# Mutating a nanobody against an Adonisia turfae nucleotidyltransferase

The target is a nucleotidyltransferase from Adonisia turfae.

Target sequence: MGTAQSLSNTSEKKILTHKAVAASIQENLQSIQSFDVKSLELFGSVARNEATESSDLDFLVDFNSPATFDRYMDLKFFLENLFKCPIDLVTKRSLKPALQATVLKEAIRVA

Starting nanobody, numbered sequentially: QVQLVESGGGLVQAGGSLRLSCAASGYTFRSKEMGWFRQAPGKEREGVAAMNIAYDMTLYADSVKGRFTISRDKGKNTVYLQMDSLKPEDTATYYCAALRRYPGKPKLLQWGQGTQVTVSS

The two are predicted to dock like this:
Amino acid sequence: MGTAQSLSNTSEKKILTHKAVAASIQENLQSIQSFDVKSLELFGSVARNEATESSDLDFLVDFNSPATFDRYMDLKFFLENLFKCPIDLVTKRSLKPALQATVLKEAIRVA
Amino acid sequence: QVQLVESGGGLVQAGGSLRLSCAASGYTFRSKEMGWFRQAPGKEREGVAAMNIAYDMTLYADSVKGRFTISRDKGKNTVYLQMDSLKPEDTATYYCAALRRYPGKPKLLQWGQGTQVTVSS
């Protein structure tokens, strides 16, 4: 479980797998929990193992209390610094019913 | 280069309303995430509102919840901030920003020039 430092020390982007993302999240769990995170799920192309070098990382987050602008942005910036790629961060509580089927079908709990 | 232009600021009495606009142009303006920030003299820039248009998500600073509404014009690359029940403490320069990193751009946020909002007692 000590792989986050090797990911963070890499100077070049790599194609991320959902397992590598999950490992990095687990290594940084204390920092992530400091943002009041109840759950964090990976979805999108990385969750489907269809990622390319240019792919976003798509996360679905649920906070213990209603999301605030600052808490959302802090988590977003933390994840962008951790993975060195664009992060699409969506709150679970904001997800419209029409979008839930698509997102929840592929989501993988990572924290 | 993405270019963001804020407009709609002005002088308004407390309790009044203003609507700010943010027009965006450039090859990289496909950001799903846009936000409004503000900076009063002598204070650090603070977040006001954000939206993710792909998932219809909006977020607000506690100080503006229930009074401000972020939205987007479906037919234009324009984001709005409707500001109701304005207070003198809302006085600031308001900035529109793209919240997503773009290829070849190390900065996370790209800023406009700002539009001044002054709320008098």

All structures and binding effects described here are computed predictions, not measurements.

## L59M/L99Q

L59M/L99Q ranks about level with the starting nanobody, which remains the baseline until a design ranks better. In CDR2, methionine keeps leucine's contacts with target A67 and Y72 and adds F69. In CDR3, glutamine trades packing against target M73 for hydrogen bonds to K76 and E80.

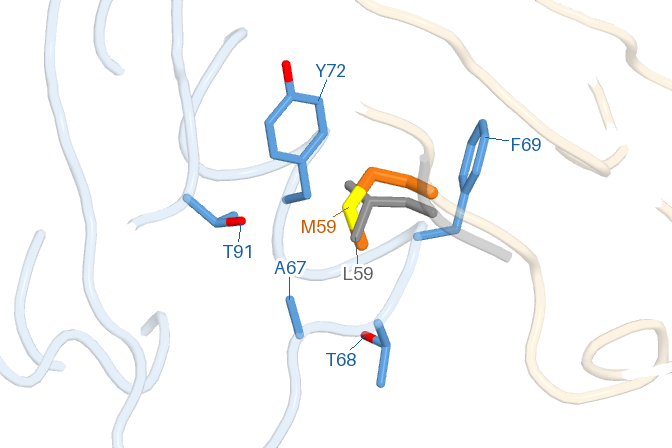
L59M (old side chain gray, new orange) with target A67, F69 and Y72 (blue). In every panel, a dashed line is a polar contact in that particular model; a bond that most other predictions lack is treated as absent in the text.

## R100H/L108V

The predicted effect of R100H/L108V is neutral. Histidine loses arginine's salt bridge to target D56 and its packing against P86, while binder position 108 stays unengaged. Binder R101 may compensate by reaching target P86 and D88.

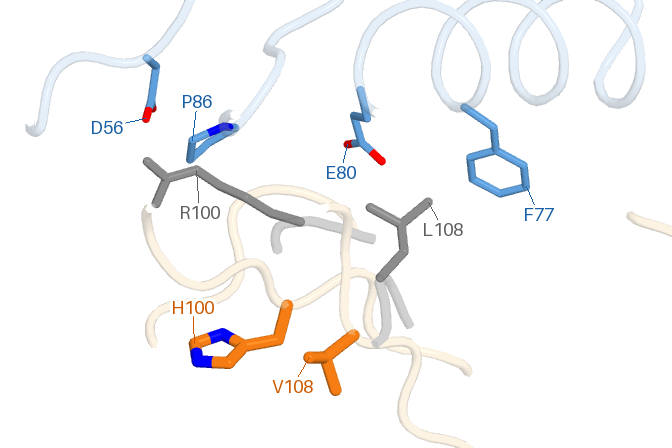
R100H/L108V with target D56, F77, E80 and P86.

## E33S/D56G

E33S/D56G leaves the ranking essentially unchanged. In CDR1, the short serine gives up a hydrogen bond to target Y72 and a salt bridge to K76, while glycine loses contact with target K96. A new hydrogen bond from the binder's L99 backbone to target K76 may offset this.

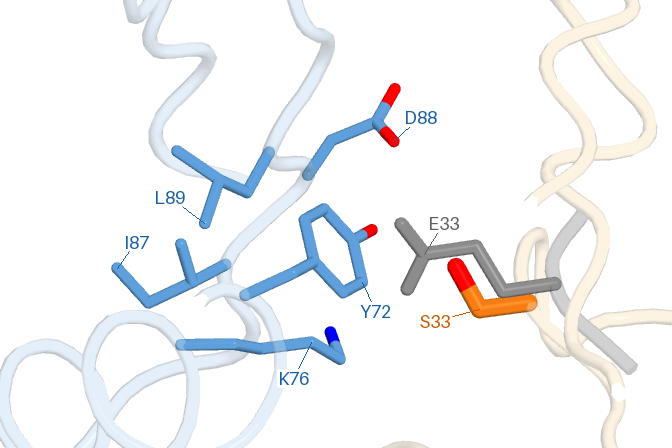
E33S with target Y72, K76 and D88.

## L59A/R100E/L108I

L59A/R100E/L108I ranks far worse, and no reliable complex emerges. Alanine shortens a side chain that lay against target A67 and Y72, and glutamate reverses a charge that paired with target D56. Either could be responsible.

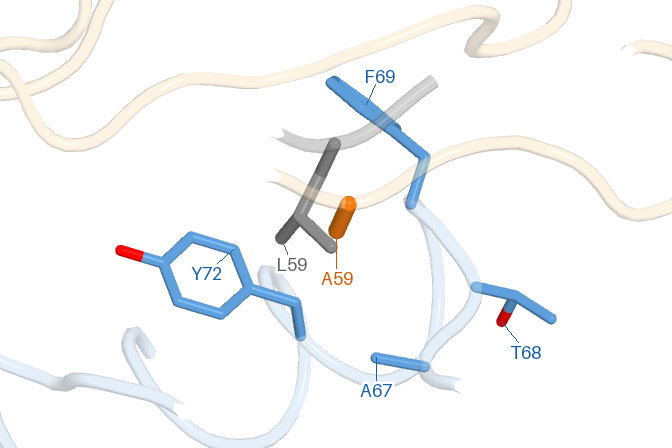
L59A with target A67, F69 and Y72.

## L59S/L99F/R101N

L59S/L99F/R101N gives a large predicted loss. The binder's placement is uncertain, but serine may be too small and polar for target Y72, or phenylalanine too bulky beside target M73. The replaced R101 only grazed the target.

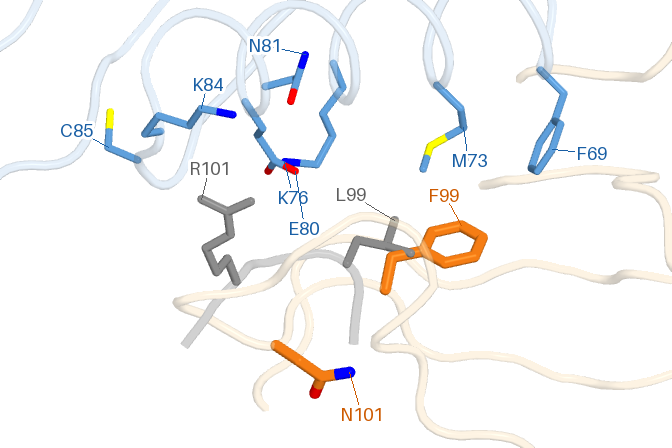
L99F/R101N with target M73, K76, E80 and K84.

## K32T/Y55W

The predicted effect of K32T/Y55W is negative. Threonine loses lysine's salt bridges to target D56 and D88. Tryptophan keeps tyrosine's contacts with target F43, V90 and L99 and adds L95 and V103, but the binder shifts and its R100 disengages. The wider hydrophobic contact apparently does not repay these changes.

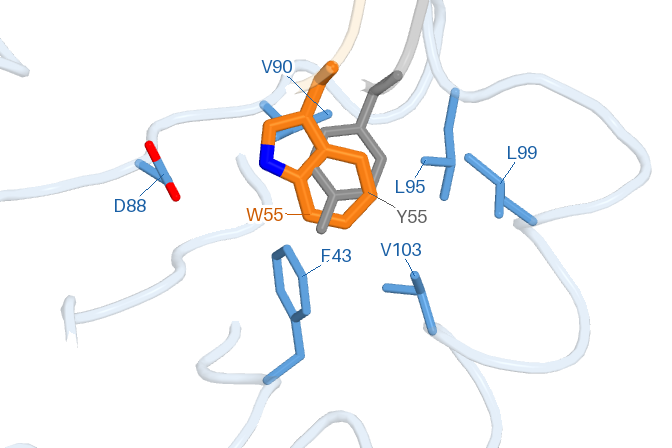
Y55W with target F43, V90, L95, L99 and V103.

## E33D/A54R

E33D/A54R ranks better and becomes the baseline. Aspartate preserves glutamate's bonds to target Y72 and K76. Where alanine had no steady partner, arginine forms salt bridges with target D56, D58 and D88, although binder R100 loses its own to target D56. Matching this acidic cluster probably explains the gain, but neither mutation is tested alone.

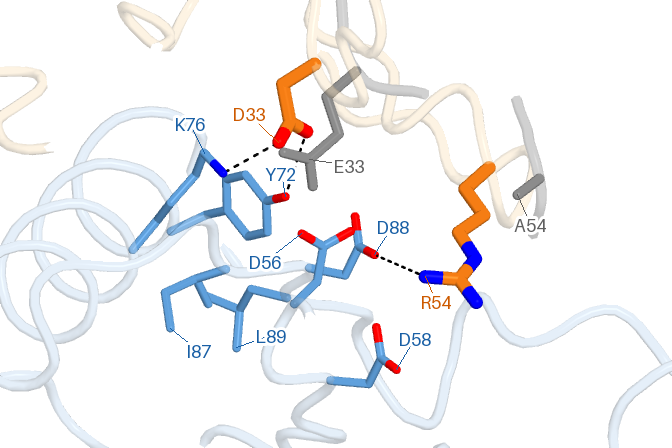
E33D/A54R with target D56, D58, Y72, K76 and D88.

## D33E/P106Y

D33E/P106Y brings a predicted loss. The longer glutamate still bonds to target Y72 and K76, and binder position 106 has no lasting contact before or after. The contacts do not explain this result.

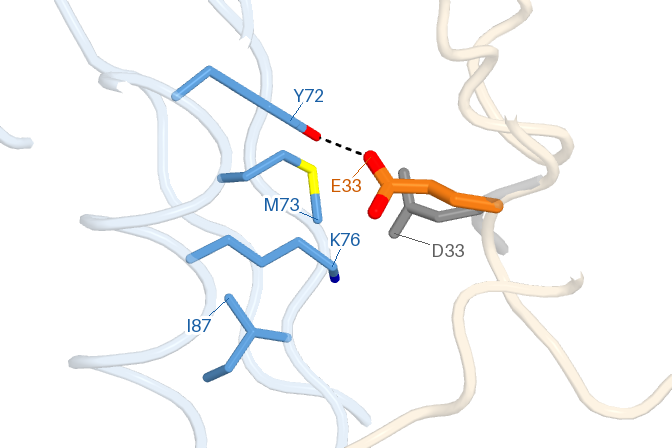
D33E with target Y72, M73 and K76.

## Y55D/L59I/K105E

For Y55D/L59I/K105E, the predicted effect is strongly negative, with no dependable binding geometry. Tyrosine had covered target F43, V90 and L99 and hydrogen-bonded to D58. Aspartate would remove that cover and face like charges, though the other mutations may contribute.

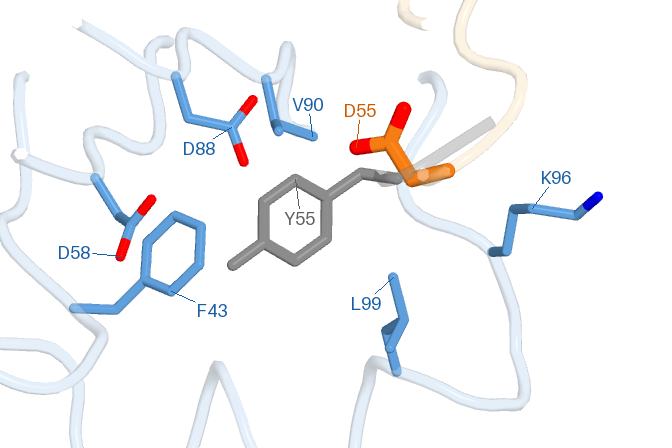
Y55D with target F43, D58, D88 and V90.

## N52T/L99V/R100Q

N52T/L99V/R100Q ranks far worse. Threonine loses asparagine's hydrogen bond to target D88, the shorter valine leaves target M73, and glutamine loses arginine's contacts with target E80 and P86. Binder R101 takes over those last two, suggesting that the other losses matter more.

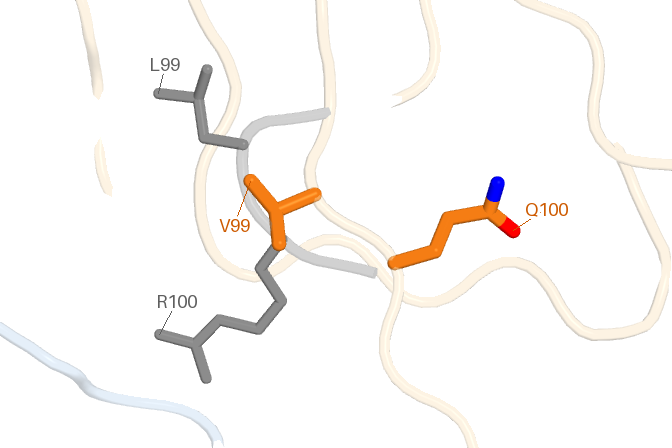
R100Q/L99V, with the old binder superimposed on the new pose.

## R100G/Y102R/K107V

R100G/Y102R/K107V yields a predicted gain, and all three mutations join the baseline. Glycine gives up a salt bridge to target E80 but removes a positive charge near K76. Valine, unlike lysine, rests against target F77, while binder R102 finds no steady partner. Binder K32 and R54 also gain packing. Reduced repulsion and added hydrophobic contact may both help.

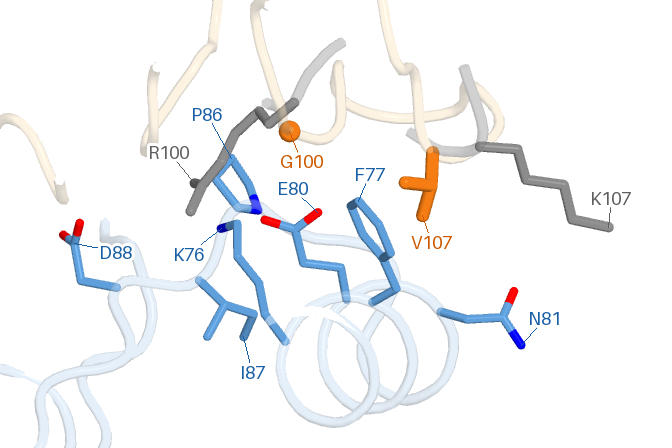
R100G/K107V with target K76, F77, E80 and P86.

## K32N/M57Y/R101L

K32N/M57Y/R101L ranks worse than the new baseline. Neutral asparagine loses the salt bridges to target D56 and D88, and tyrosine lacks methionine's contact with target V90. Leucine retains arginine's packing and backbone hydrogen bond to target E80, so the first two mutations are likelier causes.

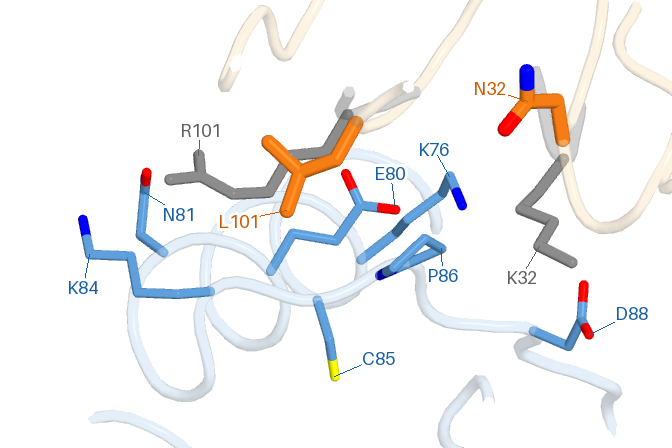
R101L/K32N with target E80, K84, P86 and D88.

## Y55L/L59K/G104L

A large predicted loss follows Y55L/L59K/G104L, and the binder cannot be placed reliably. Leucine cannot supply tyrosine's hydrogen bond to target D58, lysine brings charge to a packing site on target Y72, and replacing glycine may restrict CDR3. Their effects cannot be separated.

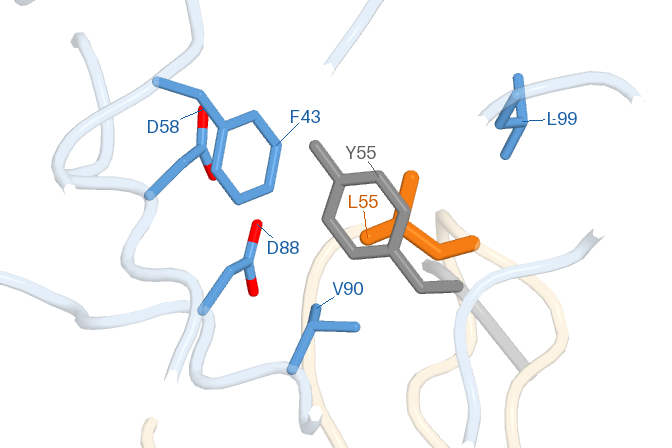
Y55L with target F43, D58, V90 and L99.

## M57I/P106G

M57I/P106G has a negative predicted effect. Methionine spans target Y72, V90, T91 and S94, whereas the shorter, branched isoleucine reaches only V90 and S94. Binder position 106 remains unengaged, although glycine could loosen its loop.

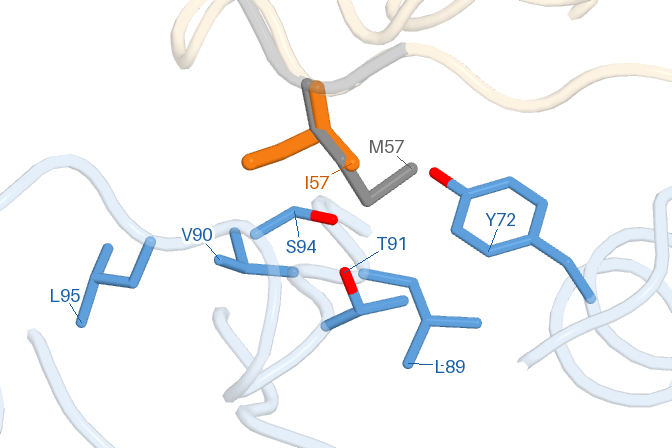
M57I with target Y72, V90, T91 and S94.

## D33L/R101G

D33L/R101G ranks worse. Leucine touches target M73 and K76 but cannot reproduce aspartate's polar bonds to Y72 and K76. Glycine sheds arginine's packing along target E80, K84 and C85, and binder K32 loses its salt bridge to target D56.

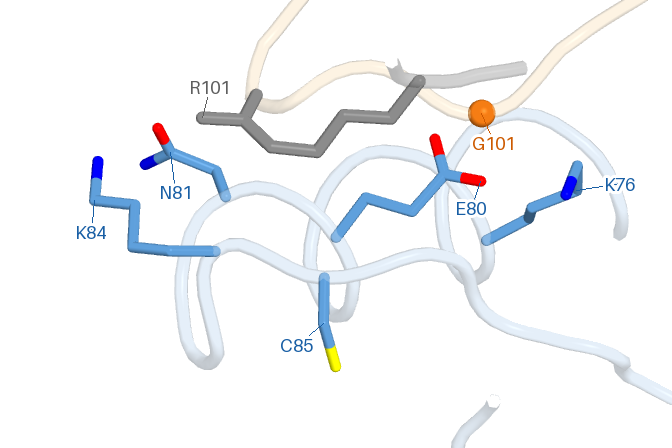
R101G with target E80, K84 and C85.

## M57I/R101G

Combining M57I with R101G produces a predicted loss. Isoleucine again misses target Y72 and T91. Glycine keeps the backbone hydrogen bond to target E80 but none of arginine's packing, so reduced surface contact at both sites is a plausible cause.

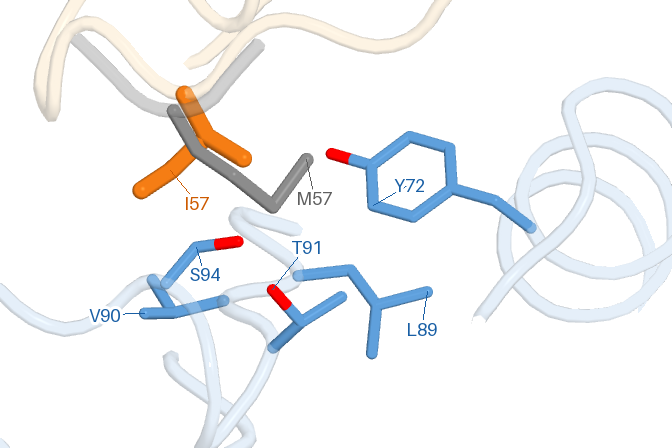
M57I with target Y72, L89, V90 and T91.

## N52S/G100N

The predicted effect of N52S/G100N is strongly negative. Serine loses the hydrogen bond to target D88, and binder K32 loses its salt bridge to the same residue. The new asparagine has no steady partner. Both replacements of binder N52 thus accompany large losses, suggesting that its amide anchors this polar network, though neither is isolated.

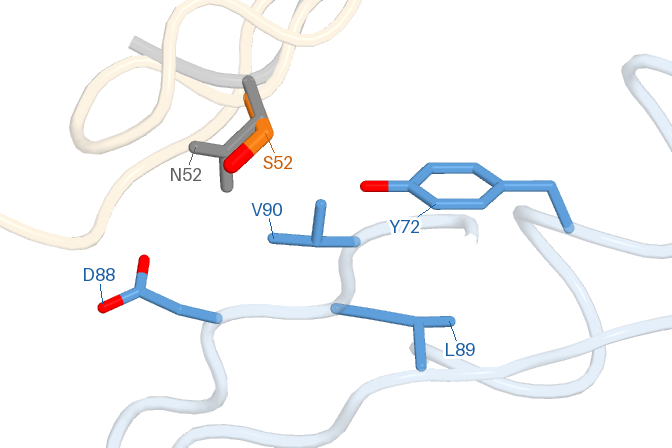
N52S with target Y72, D88 and V90.

## Y55N/G100P/G104L

Y55N/G100P/G104L ranks far worse and gives no trustworthy complex. Asparagine lacks the ring that covered target F43, V90 and L99, and replacing two glycines at the edge of the interface may distort CDR3.

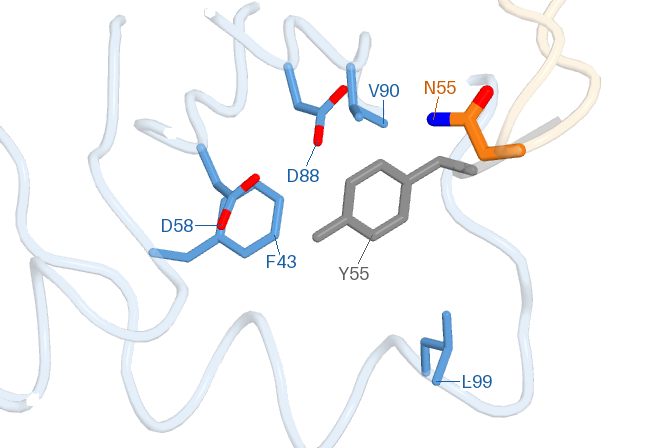
Y55N with target F43, D58, V90 and L99.

## L99F/G100L

L99F/G100L results in a predicted loss. Phenylalanine keeps the contacts with target M73 and F77 and adds K76, while the new leucine stays unengaged. Binder K32 loses packing against target D56, P86 and D88, so extra bulk in CDR3 may disturb CDR1.

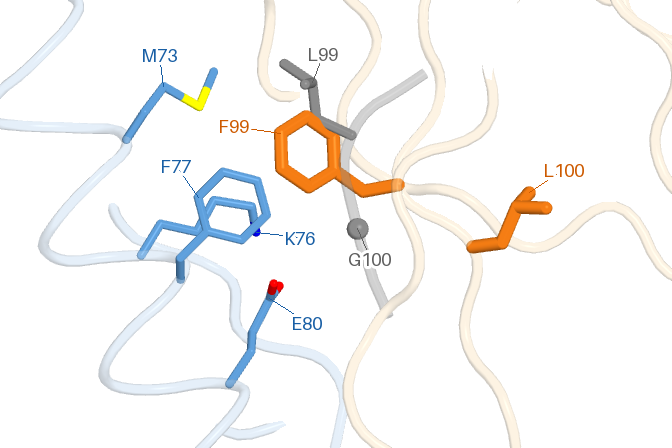
L99F/G100L with target M73, K76, F77 and E80.

## E33D/A54R/R100G/Y102R/K107V

The best design carries these five mutations and ranks far better than the start, with moderate confidence in its predicted interface.

Final sequence: QVQLVESGGGLVQAGGSLRLSCAASGYTFRSKDMGWFRQAPGKEREGVAAMNIRYDMTLYADSVKGRFTISRDKGKNTVYLQMDSLKPEDTATYYCAALGRRPGKPVLLQWGQGTQVTVSS

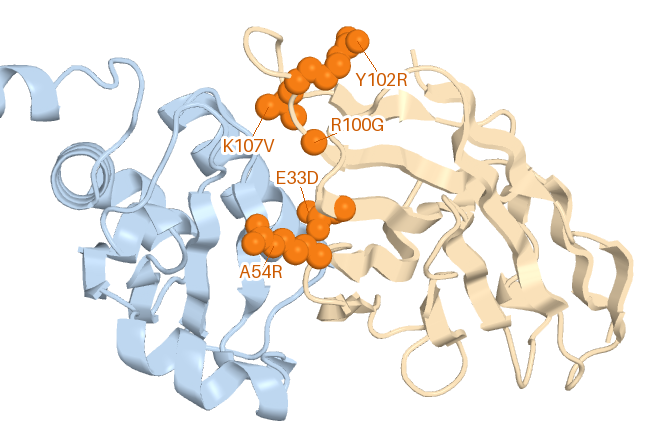
The final complex, with the target pale blue, the binder pale orange and mutated side chains as orange spheres.

## What the target wants from a binder

The predictions favor positive side chains at binder positions 32 and 54, facing target D56, D58 and D88, with binder N52 hydrogen-bonding to target D88. Binder D33 suits target Y72 and K76, although serine is tolerated there in an early design.

For packing, they favor tyrosine at binder position 55, whose ring covers target F43, V90 and L99 while the residue hydrogen-bonds to D58. Flexible methionine at 57 and leucine or methionine at 59 meet target Y72, and framework F37 joins binder A50 against target F69. In CDR3, binder L99 and V107 cover the target helix bearing M73 and F77, with glycine at 100 and a long side chain at 101 lying along target E80, K84 and C85.

The predictions discourage neutralizing binder K32, replacing N52, Y55 or M57, stripping the side chain from 101, or putting small or charged residues at 59. Because every design changes several residues at once, these preferences remain inferences.